The site considered here, on an alphaproteobacterial 2-hydroxychromene-2-carboxylate isomerase, posed a problem of mixed chemistry. Its helices and loops placed nonpolar side chains among lysines, arginine and exposed backbone groups. A binder had to cover the greasy patches without stripping water from polar groups it could not pair. All structures and binding outcomes described here were computed, and none came from an assay.

Target sequence: MRKQVDLWLDLRSPFSYLAKDPAYDLERDFEVELRLRPFALNIAGAVNLSDPEAIARGMRKIKYFYVDARRFANQRGITLLGPKKIFDQTLVHLAWLYADKSGHGRALIDLAYPRFFKREIDYEDRAAVMGLLTDAGVDTAGFDAFAATEGPAELKRHQQEAEEQGVFAVPTFVVDGELFWGQDRIDFVRAKLAA

Starting binder, a nanobody: QVQLVESGGGLVQAGGSLRLSCAASGFTSNGLAMYWYRQAPGKEREWVAAIDLIRGSTRYADSVKGRFTISRDNAKNTVYLQMNSLKPEDTAVYYCNVIVFLAGFNVKDYWGQGTQVTVSA

Backbone model:
Amino acid sequence: MRKQVDLWLDLRSPFSYLAKDPAYDLERDFEVELRLRPFALNIAGAVNLSDPEAIARGMRKIKYFYVDARRFANQRGITLLGPKKIFDQTLVHLAWLYADKSGHGRALIDLAYPRFFKREIDYEDRAAVMGLLTDAGVDTAGFDAFAATEGPAELKRHQQEAEEQGVFAVPTFVVDGELFWGQDRIDFVRAKLAA
Amino acid sequence: QVQLVESGGGLVQAGGSLRLSCAASGFTSNGLAMYWYRQAPGKEREWVAAIDLIRGSTRYADSVKGRFTISRDNAKNTVYLQMNSLKPEDTAVYYCNVIVFLAGFNVKDYWGQGTQVTVSA
């Protein structure tokens, strides 16, 4: 009876952050299993960095995304500071997968997003990410081994599954094979679940 | 403060090779791309080569493709331009340029002072 709802997120995405808590309400309001899954945006690859005009255009677009995301965030008292560099997500997404194995995946996500958008964590700093795991209640003894062995393959499998489902951006809800891209599409997700 | 210092220029005979260096300081992880430009006397500055500092991909102007190679050494924070099969028309002052990412999704570029390359017939 519990319908599966996949929500694809990137821990660097302000719209993924905005979608997270409203998505938790789906489990409260419907008989669903919400699965939060990592998807890596190719932020750097979306811009031709050999072309300075393309860089300028890309920055204007991203600046607008933050303006628009802040309209939603300000109504909820959420801080969204833009990053000072383009961060790689691999290590923190590995930490997310590792935390999820012990049932702490949501705890990790709930700490990571506000810290990142307040510029309080460097996702590329191993010590900071280990601290994130510890603060989420994760026994970290096995994390280095996981990150060096099965973790990368598992992360790649998630990325491949997202692509097979047709996911190209985040946040994306997937229900019965139907995609809903955008934090502001949750009412369509709710309508589908109510049907 | 970002500073770029070019070196490695000089006089070389046609068919020869030179390697230019651009030593960068004042940025580390927020660099987006580095470029080589050149300017011959009485002409406008023209783009020669680019390297993406995040993914490492490279691009070249058609006039130098196959002869010039841009590369980088992150440990030394230095970008190189290997120039092979040089021609008299490659004679110019060569400039290094970097675009860096700033807070608020702004960008800023910085230029070096240039290094002279002269290719004799």

Numbering runs sequentially along each chain and follows no antibody scheme. Initially, the binder's CDR1 and CDR2 met the target around Ala44, Leu49 and Ser50, while CDR3 reached the helix carrying Met59 and the loop around Lys84. Each step altered the parent sequence, meaning the best design up to that point.

## Step 1: Positions 52 and 57

The short version for Asp52Val + Ser57Gly was likely better binding. In CDR2, Asp52 had rested against target Leu49; valine kept that contact and added Ser50, plausibly sparing the cost of holding a charge against hydrocarbon. Position 57 made no steady contact in either form, although its contribution was not separated. This variant became the parent sequence.

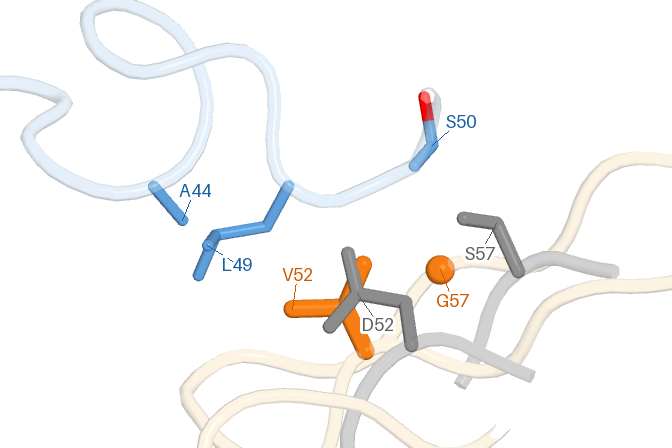
Asp52Val + Ser57Gly near target Ala44, Leu49 and Ser50, with old side chains in gray, new ones in orange and target residues in blue. In every panel, a dashed line is a polar contact in that particular model; only those that persist from model to model count as bonds in the text.

## Step 2: Positions 55 and 107

Judged against the parent sequence, Arg55Val + Val107Thr conferred essentially no change in predicted binding. In CDR2, Arg55 had only grazed target Gln89, whereas valine settled against Ala44. In CDR3, Thr107 kept valine's contact with target Met59 but lost Ile55. The small gain and loss may have canceled, and the parent was retained.

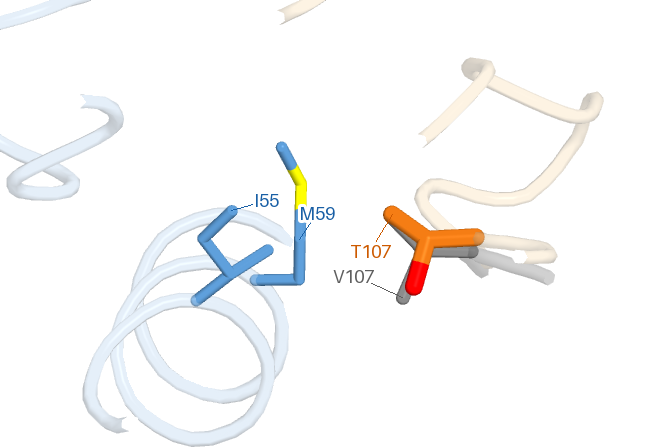
Val107Thr beside target Ile55 and Met59.

## Step 3: Positions 53 and 55

For the Leu53Ile + Arg55Lys variant, predicted affinity fell. Neither side chain at CDR2 position 53 steadily touched the target, and Lys55 merely exchanged a glancing contact with target Gln89 for one with Asn42. These contacts did not explain the decline, and the pair was dropped.

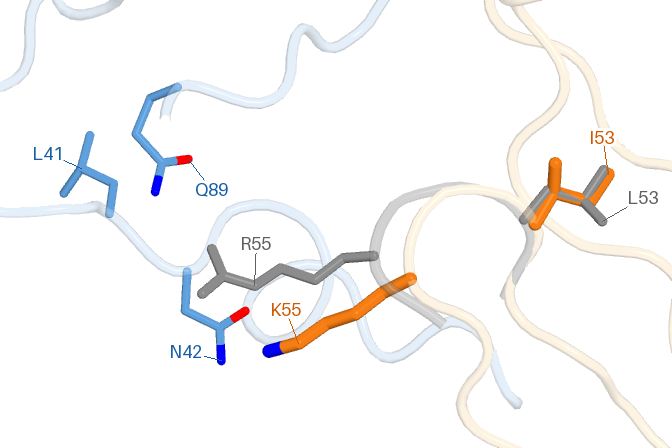
Leu53Ile + Arg55Lys near target Leu41, Asn42 and Gln89.

## Step 4: Positions 52 and 105

As a result of Val52Asn + Phe105Tyr, modelled affinity was neither gained nor lost to any clear degree. Asn52 kept target Leu49, gave up Ser50 and hydrogen-bonded to the Val47 backbone, while binder Tyr35 lost its bond to the Leu49 backbone. In CDR3, Tyr105 retained phenylalanine's contacts with target Met59, Ile62, Lys63, Tyr66 and Pro83, trading Gly82 for Ile43. The interactions seemed mostly rearranged, and the parent stood.

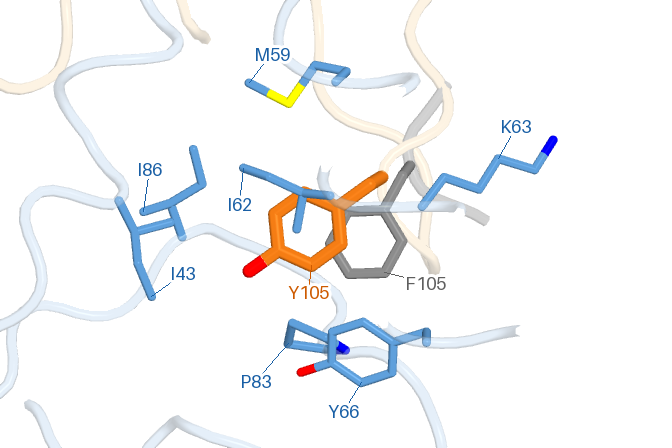
Phe105Tyr among target Ile43, Met59, Ile62, Lys63, Tyr66 and Pro83.

## Step 5: Positions 32 and 55

Leu32Gly + Arg55Phe was expected to lower affinity sharply. In the parent, CDR1 Leu32 lay against target Leu49 and Ile86, while Arg55 scarcely engaged. Glycine presumably removed that nonpolar bridge, but the variant could not be placed reliably on the target, leaving the cause uncertain. It was discarded.

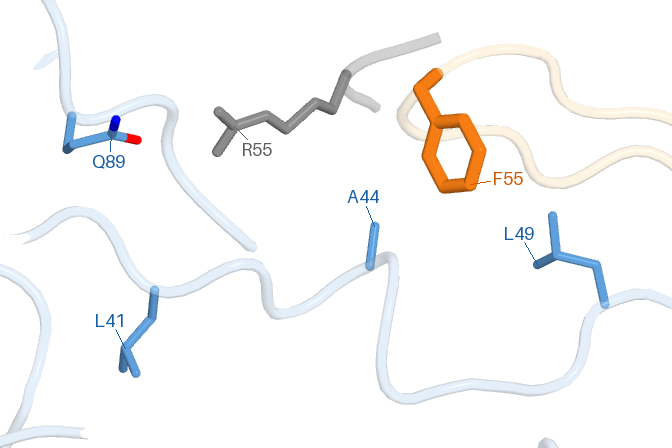
Arg55Phe near target Leu41, Ala44, Leu49 and Gln89.

## Step 6: Positions 32 and 106

What Leu32Val + Asn106His did to predicted binding was weaken it greatly. The shorter Val32 lost target Leu49 and only brushed Ile55 and Ile86. In CDR3, His106 failed to reproduce asparagine's hydrogen bond to target Lys63. Either loss could have been costly, and neither replacement was kept.

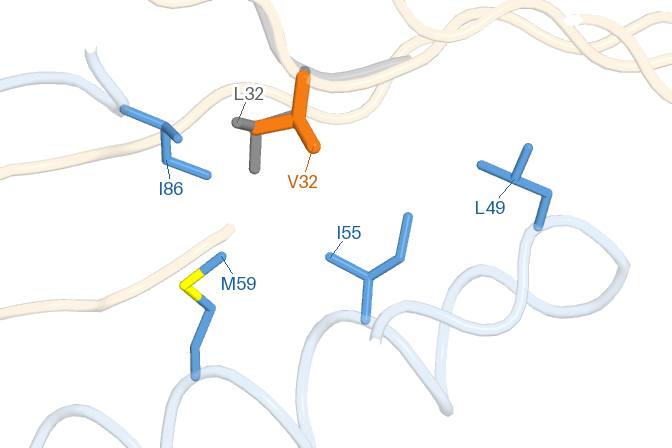
Leu32Val near target Leu49, Ile55, Met59 and Ile86.

## Step 7: Positions 59 and 104

The short version for Arg59Asn + Gly104Asp was likely no change in binding. In CDR2, Asn59 preserved arginine's hydrogen bond to the target Ser50 backbone but lost Asp51. In CDR3, where glycine had hardly touched the target, Asp104 formed salt bridges with Arg70 and Arg119 and hydrogen bonds to the Gly82 and Pro83 backbone. However, binder Ile99 and Val107 left target Ile55, and Phe101 left Met59. Lost packing and the cost of desolvation may have offset the polar gains, and the parent remained.

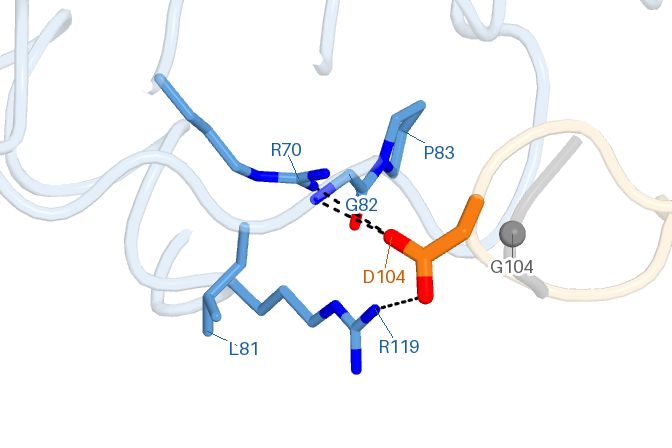
Gly104Asp with target Arg70, Gly82, Pro83 and Arg119.

## Step 8: Positions 101 and 104

Judged against the parent sequence, Phe101Leu + Gly104Ser conferred diminished binding in the model. The CDR3 ring of Phe101 had spanned target Met59, Lys84, Lys85 and Ile86; leucine reached only the lysines. Ser104, like glycine, just skimmed target Lys63. Reduced nonpolar coverage was the more visible explanation, and the variant was set aside.

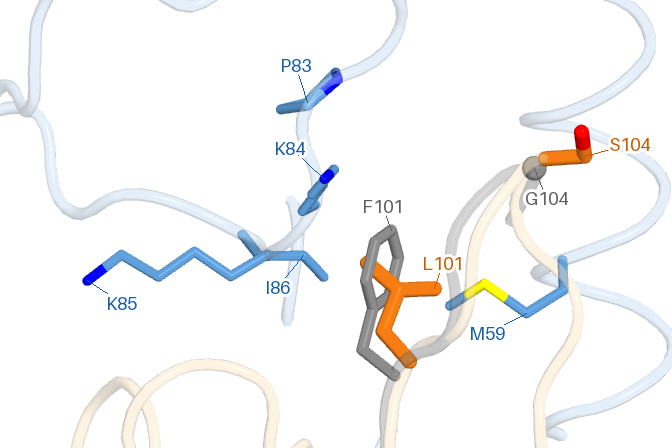
Phe101Leu + Gly104Ser near target Met59, Pro83, Lys84, Lys85 and Ile86.

## Step 9: Positions 103 and 107

For the Ala103Glu + Val107Thr variant, computed affinity rose. CDR3 Ala103 had made no steady contact, but glutamate reached target Arg119 and formed a salt bridge. Thr107 again kept target Met59 and lost Ile55. Since threonine had appeared in the neutral step 2, the charge pair was the likelier source of the gain, though it was never tested alone. Both replacements entered the parent sequence.

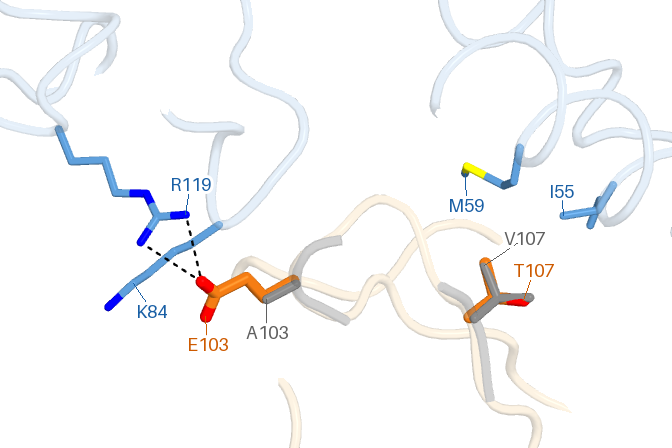
Ala103Glu + Val107Thr with target Ile55, Met59, Lys84 and Arg119.

## Step 10: Positions 52 and 54

As a result of Val52Asp + Ile54Leu, predicted affinity was lost. Asp52 returned a charge to the vicinity of target Leu49 and gave up Ser50. In CDR2, Ile54 had touched target Ala44, Leu49 and Ile86, whereas its differently branched isomer held only Ile86. Binder Leu32 also disengaged, suggesting that the whole nonpolar cluster had loosened. The parent was kept.

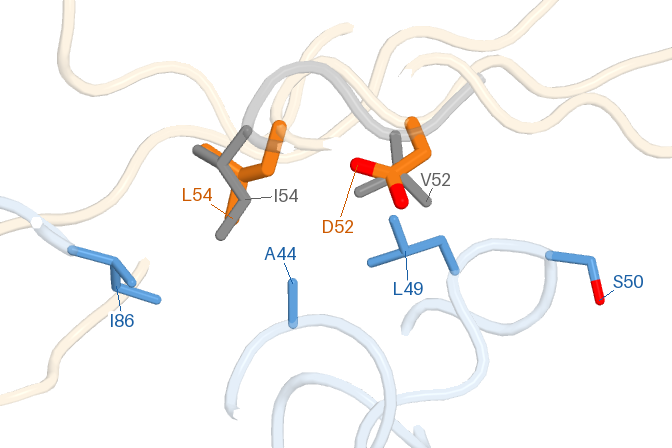
Val52Asp + Ile54Leu beside target Ala44, Leu49, Ser50 and Ile86.

## Step 11: Positions 52 and 99

Val52Asp + Ile99Leu was expected to lower affinity substantially. Asp52 again lost target Ser50, and binder Leu32 slipped off Leu49. In CDR3, Leu99 met target Ile55 just as isoleucine had. The result fitted a penalty for charge at position 52, but the contacts did not explain the steeper fall than in step 10. The pair was not adopted.

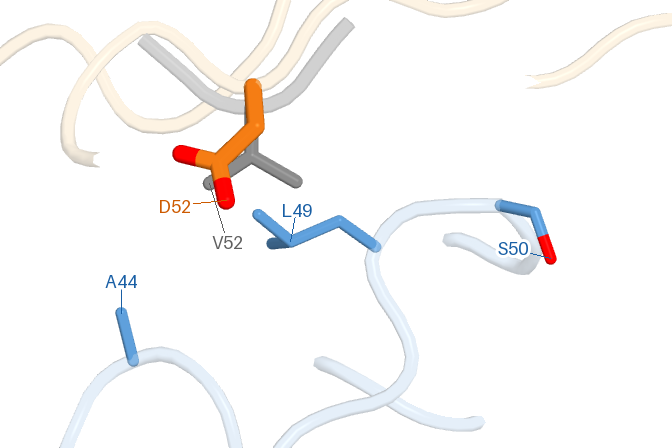
Val52Asp near target Ala44, Leu49 and Ser50.

## Step 12: Positions 104 and 105

What Gly104Ser + Phe105His did to modelled binding was weaken it severely. No trustworthy bound arrangement emerged, so the new contacts were unknown. The smaller, more polar histidine may have poorly suited the target pocket around Met59, Ile62 and Tyr66 that Phe105 had filled. Serine, also present in the weaker variant of step 8, could have contributed. The parent stayed.

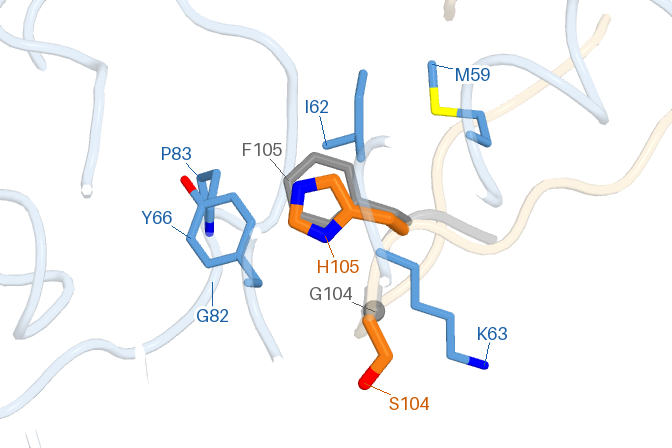
Gly104Ser + Phe105His near target Met59, Ile62, Lys63, Tyr66, Gly82 and Pro83.

## Step 13: Positions 35 and 105

The short version for Tyr35Phe + Phe105Met was likely much worse binding. Lacking a hydroxyl, CDR1 Phe35 lost the hydrogen bond to the target Leu49 backbone and moved from Pro52 onto Leu49, Ser50, Asp51 and Ile55. The flexible Met105 stayed near target Tyr66 but released Met59 and Ile62. Both losses probably mattered, and the variant was dropped.

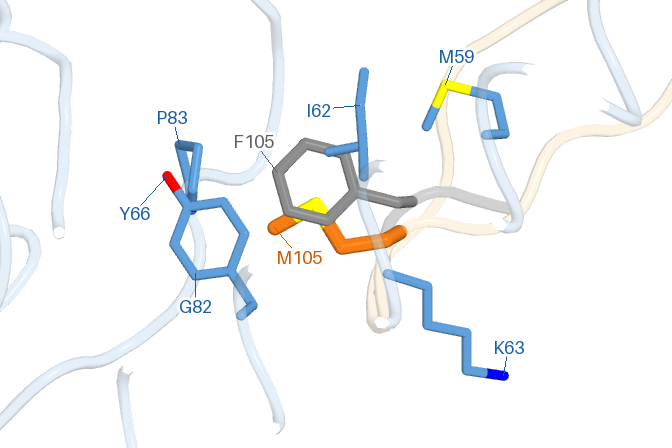
Phe105Met among target Met59, Ile62, Lys63, Tyr66, Gly82 and Pro83.

## Step 14: Positions 32 and 101

Judged against the parent sequence, Leu32Ile + Phe101Trp conferred greatly diminished predicted binding. Ile32 kept target Leu49 but lost Ile86. Trp101 retained phenylalanine's contacts, added target Ile62 and hydrogen-bonded to the Pro83 backbone, yet binder Ile54 withdrew from Ala44 and Leu49. The bulkier ring may have gained its contacts at the expense of the overall fit. Neither replacement was carried forward.

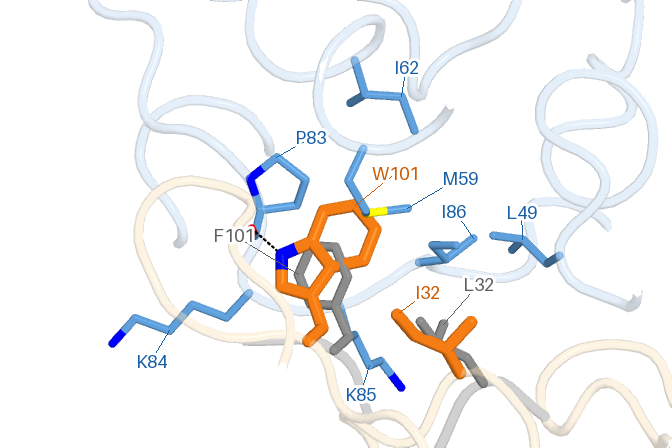
Leu32Ile + Phe101Trp with target Leu49, Met59, Ile62, Pro83, Lys84, Lys85 and Ile86.

## Step 15: Positions 35 and 54

For the Tyr35Asp + Ile54Trp variant, computed affinity fell steeply. Asp35 barely reached target Ser50, forfeiting both tyrosine's bond to the Leu49 backbone and its contact with Pro52. Trp54 touched the same target residues as isoleucine, while binder Leu32 lost Leu49. The missing tyrosine was the more evident defect, though crowding was also possible. The parent was retained.

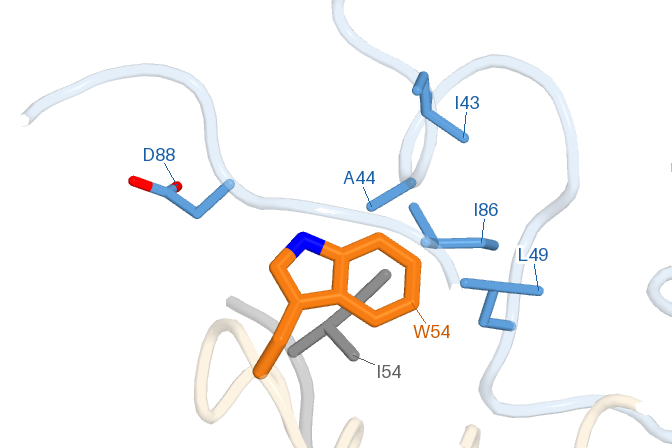
Ile54Trp beside target Ala44, Leu49 and Ile86.

## Step 16: Positions 101 and 105

As a result of Phe101Trp + Phe105Tyr, much predicted affinity was lost. Trp101 kept phenylalanine's partners, but Tyr105 left target Met59, Ile62 and Pro83 and hydrogen-bonded to the Gly82 backbone. Tyrosine had held those contacts in step 4, so the neighboring tryptophan may have displaced it. The variant was discarded.

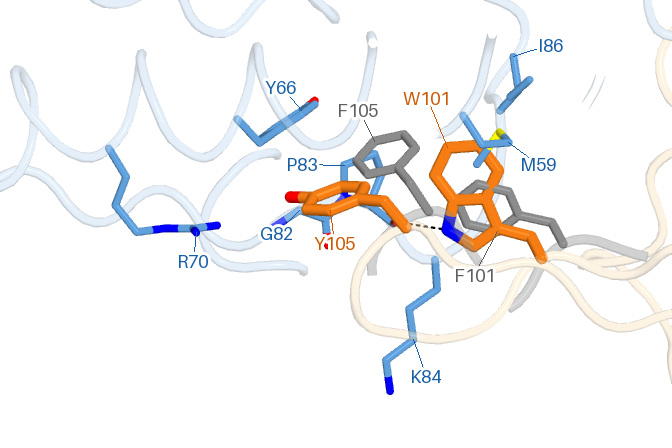
Phe101Trp + Phe105Tyr near target Met59, Tyr66, Gly82, Pro83, Lys84 and Ile86.

## What the target wanted

The best design came from step 9 and carried Asp52Val + Ser57Gly + Ala103Glu + Val107Thr. It was predicted to bind far better than the starting nanobody, with moderate confidence in the modelled interface.

Final sequence: QVQLVESGGGLVQAGGSLRLSCAASGFTSNGLAMYWYRQAPGKEREWVAAIVLIRGGTRYADSVKGRFTISRDNAKNTVYLQMNSLKPEDTAVYYCNVIVFLEGFNTKDYWGQGTQVTVSA

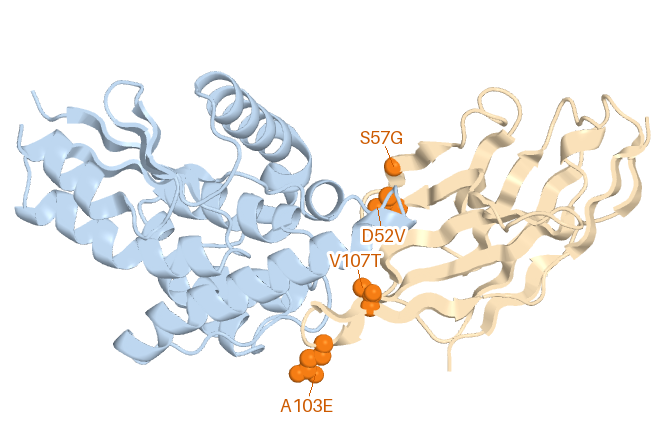
The whole final complex, with the target in pale blue, the binder in pale orange and side chains that differ from the start as orange spheres.

The predictions favored closely fitted nonpolar groups: binder Leu32 and Ile54 against target Leu49 and Ile86, Phe101 between Met59 and the Lys84 loop, and Phe105 against Met59, Ile62 and Tyr66. Position 52 suited an uncharged residue such as valine. The favored polar contacts joined binder Tyr35 to the target Leu49 backbone, Arg59 to the Ser50 backbone, Asn106 to Lys63 and Glu103 to Arg119.

Because replacements came in pairs, individual assignments remained inferences. The predictions argued against aspartate at binder position 52, shortening or rebranching Leu32, removing Tyr35, shrinking or enlarging Phe101, and histidine or methionine at position 105. They favored adding polar contacts only where the nonpolar core stayed seated.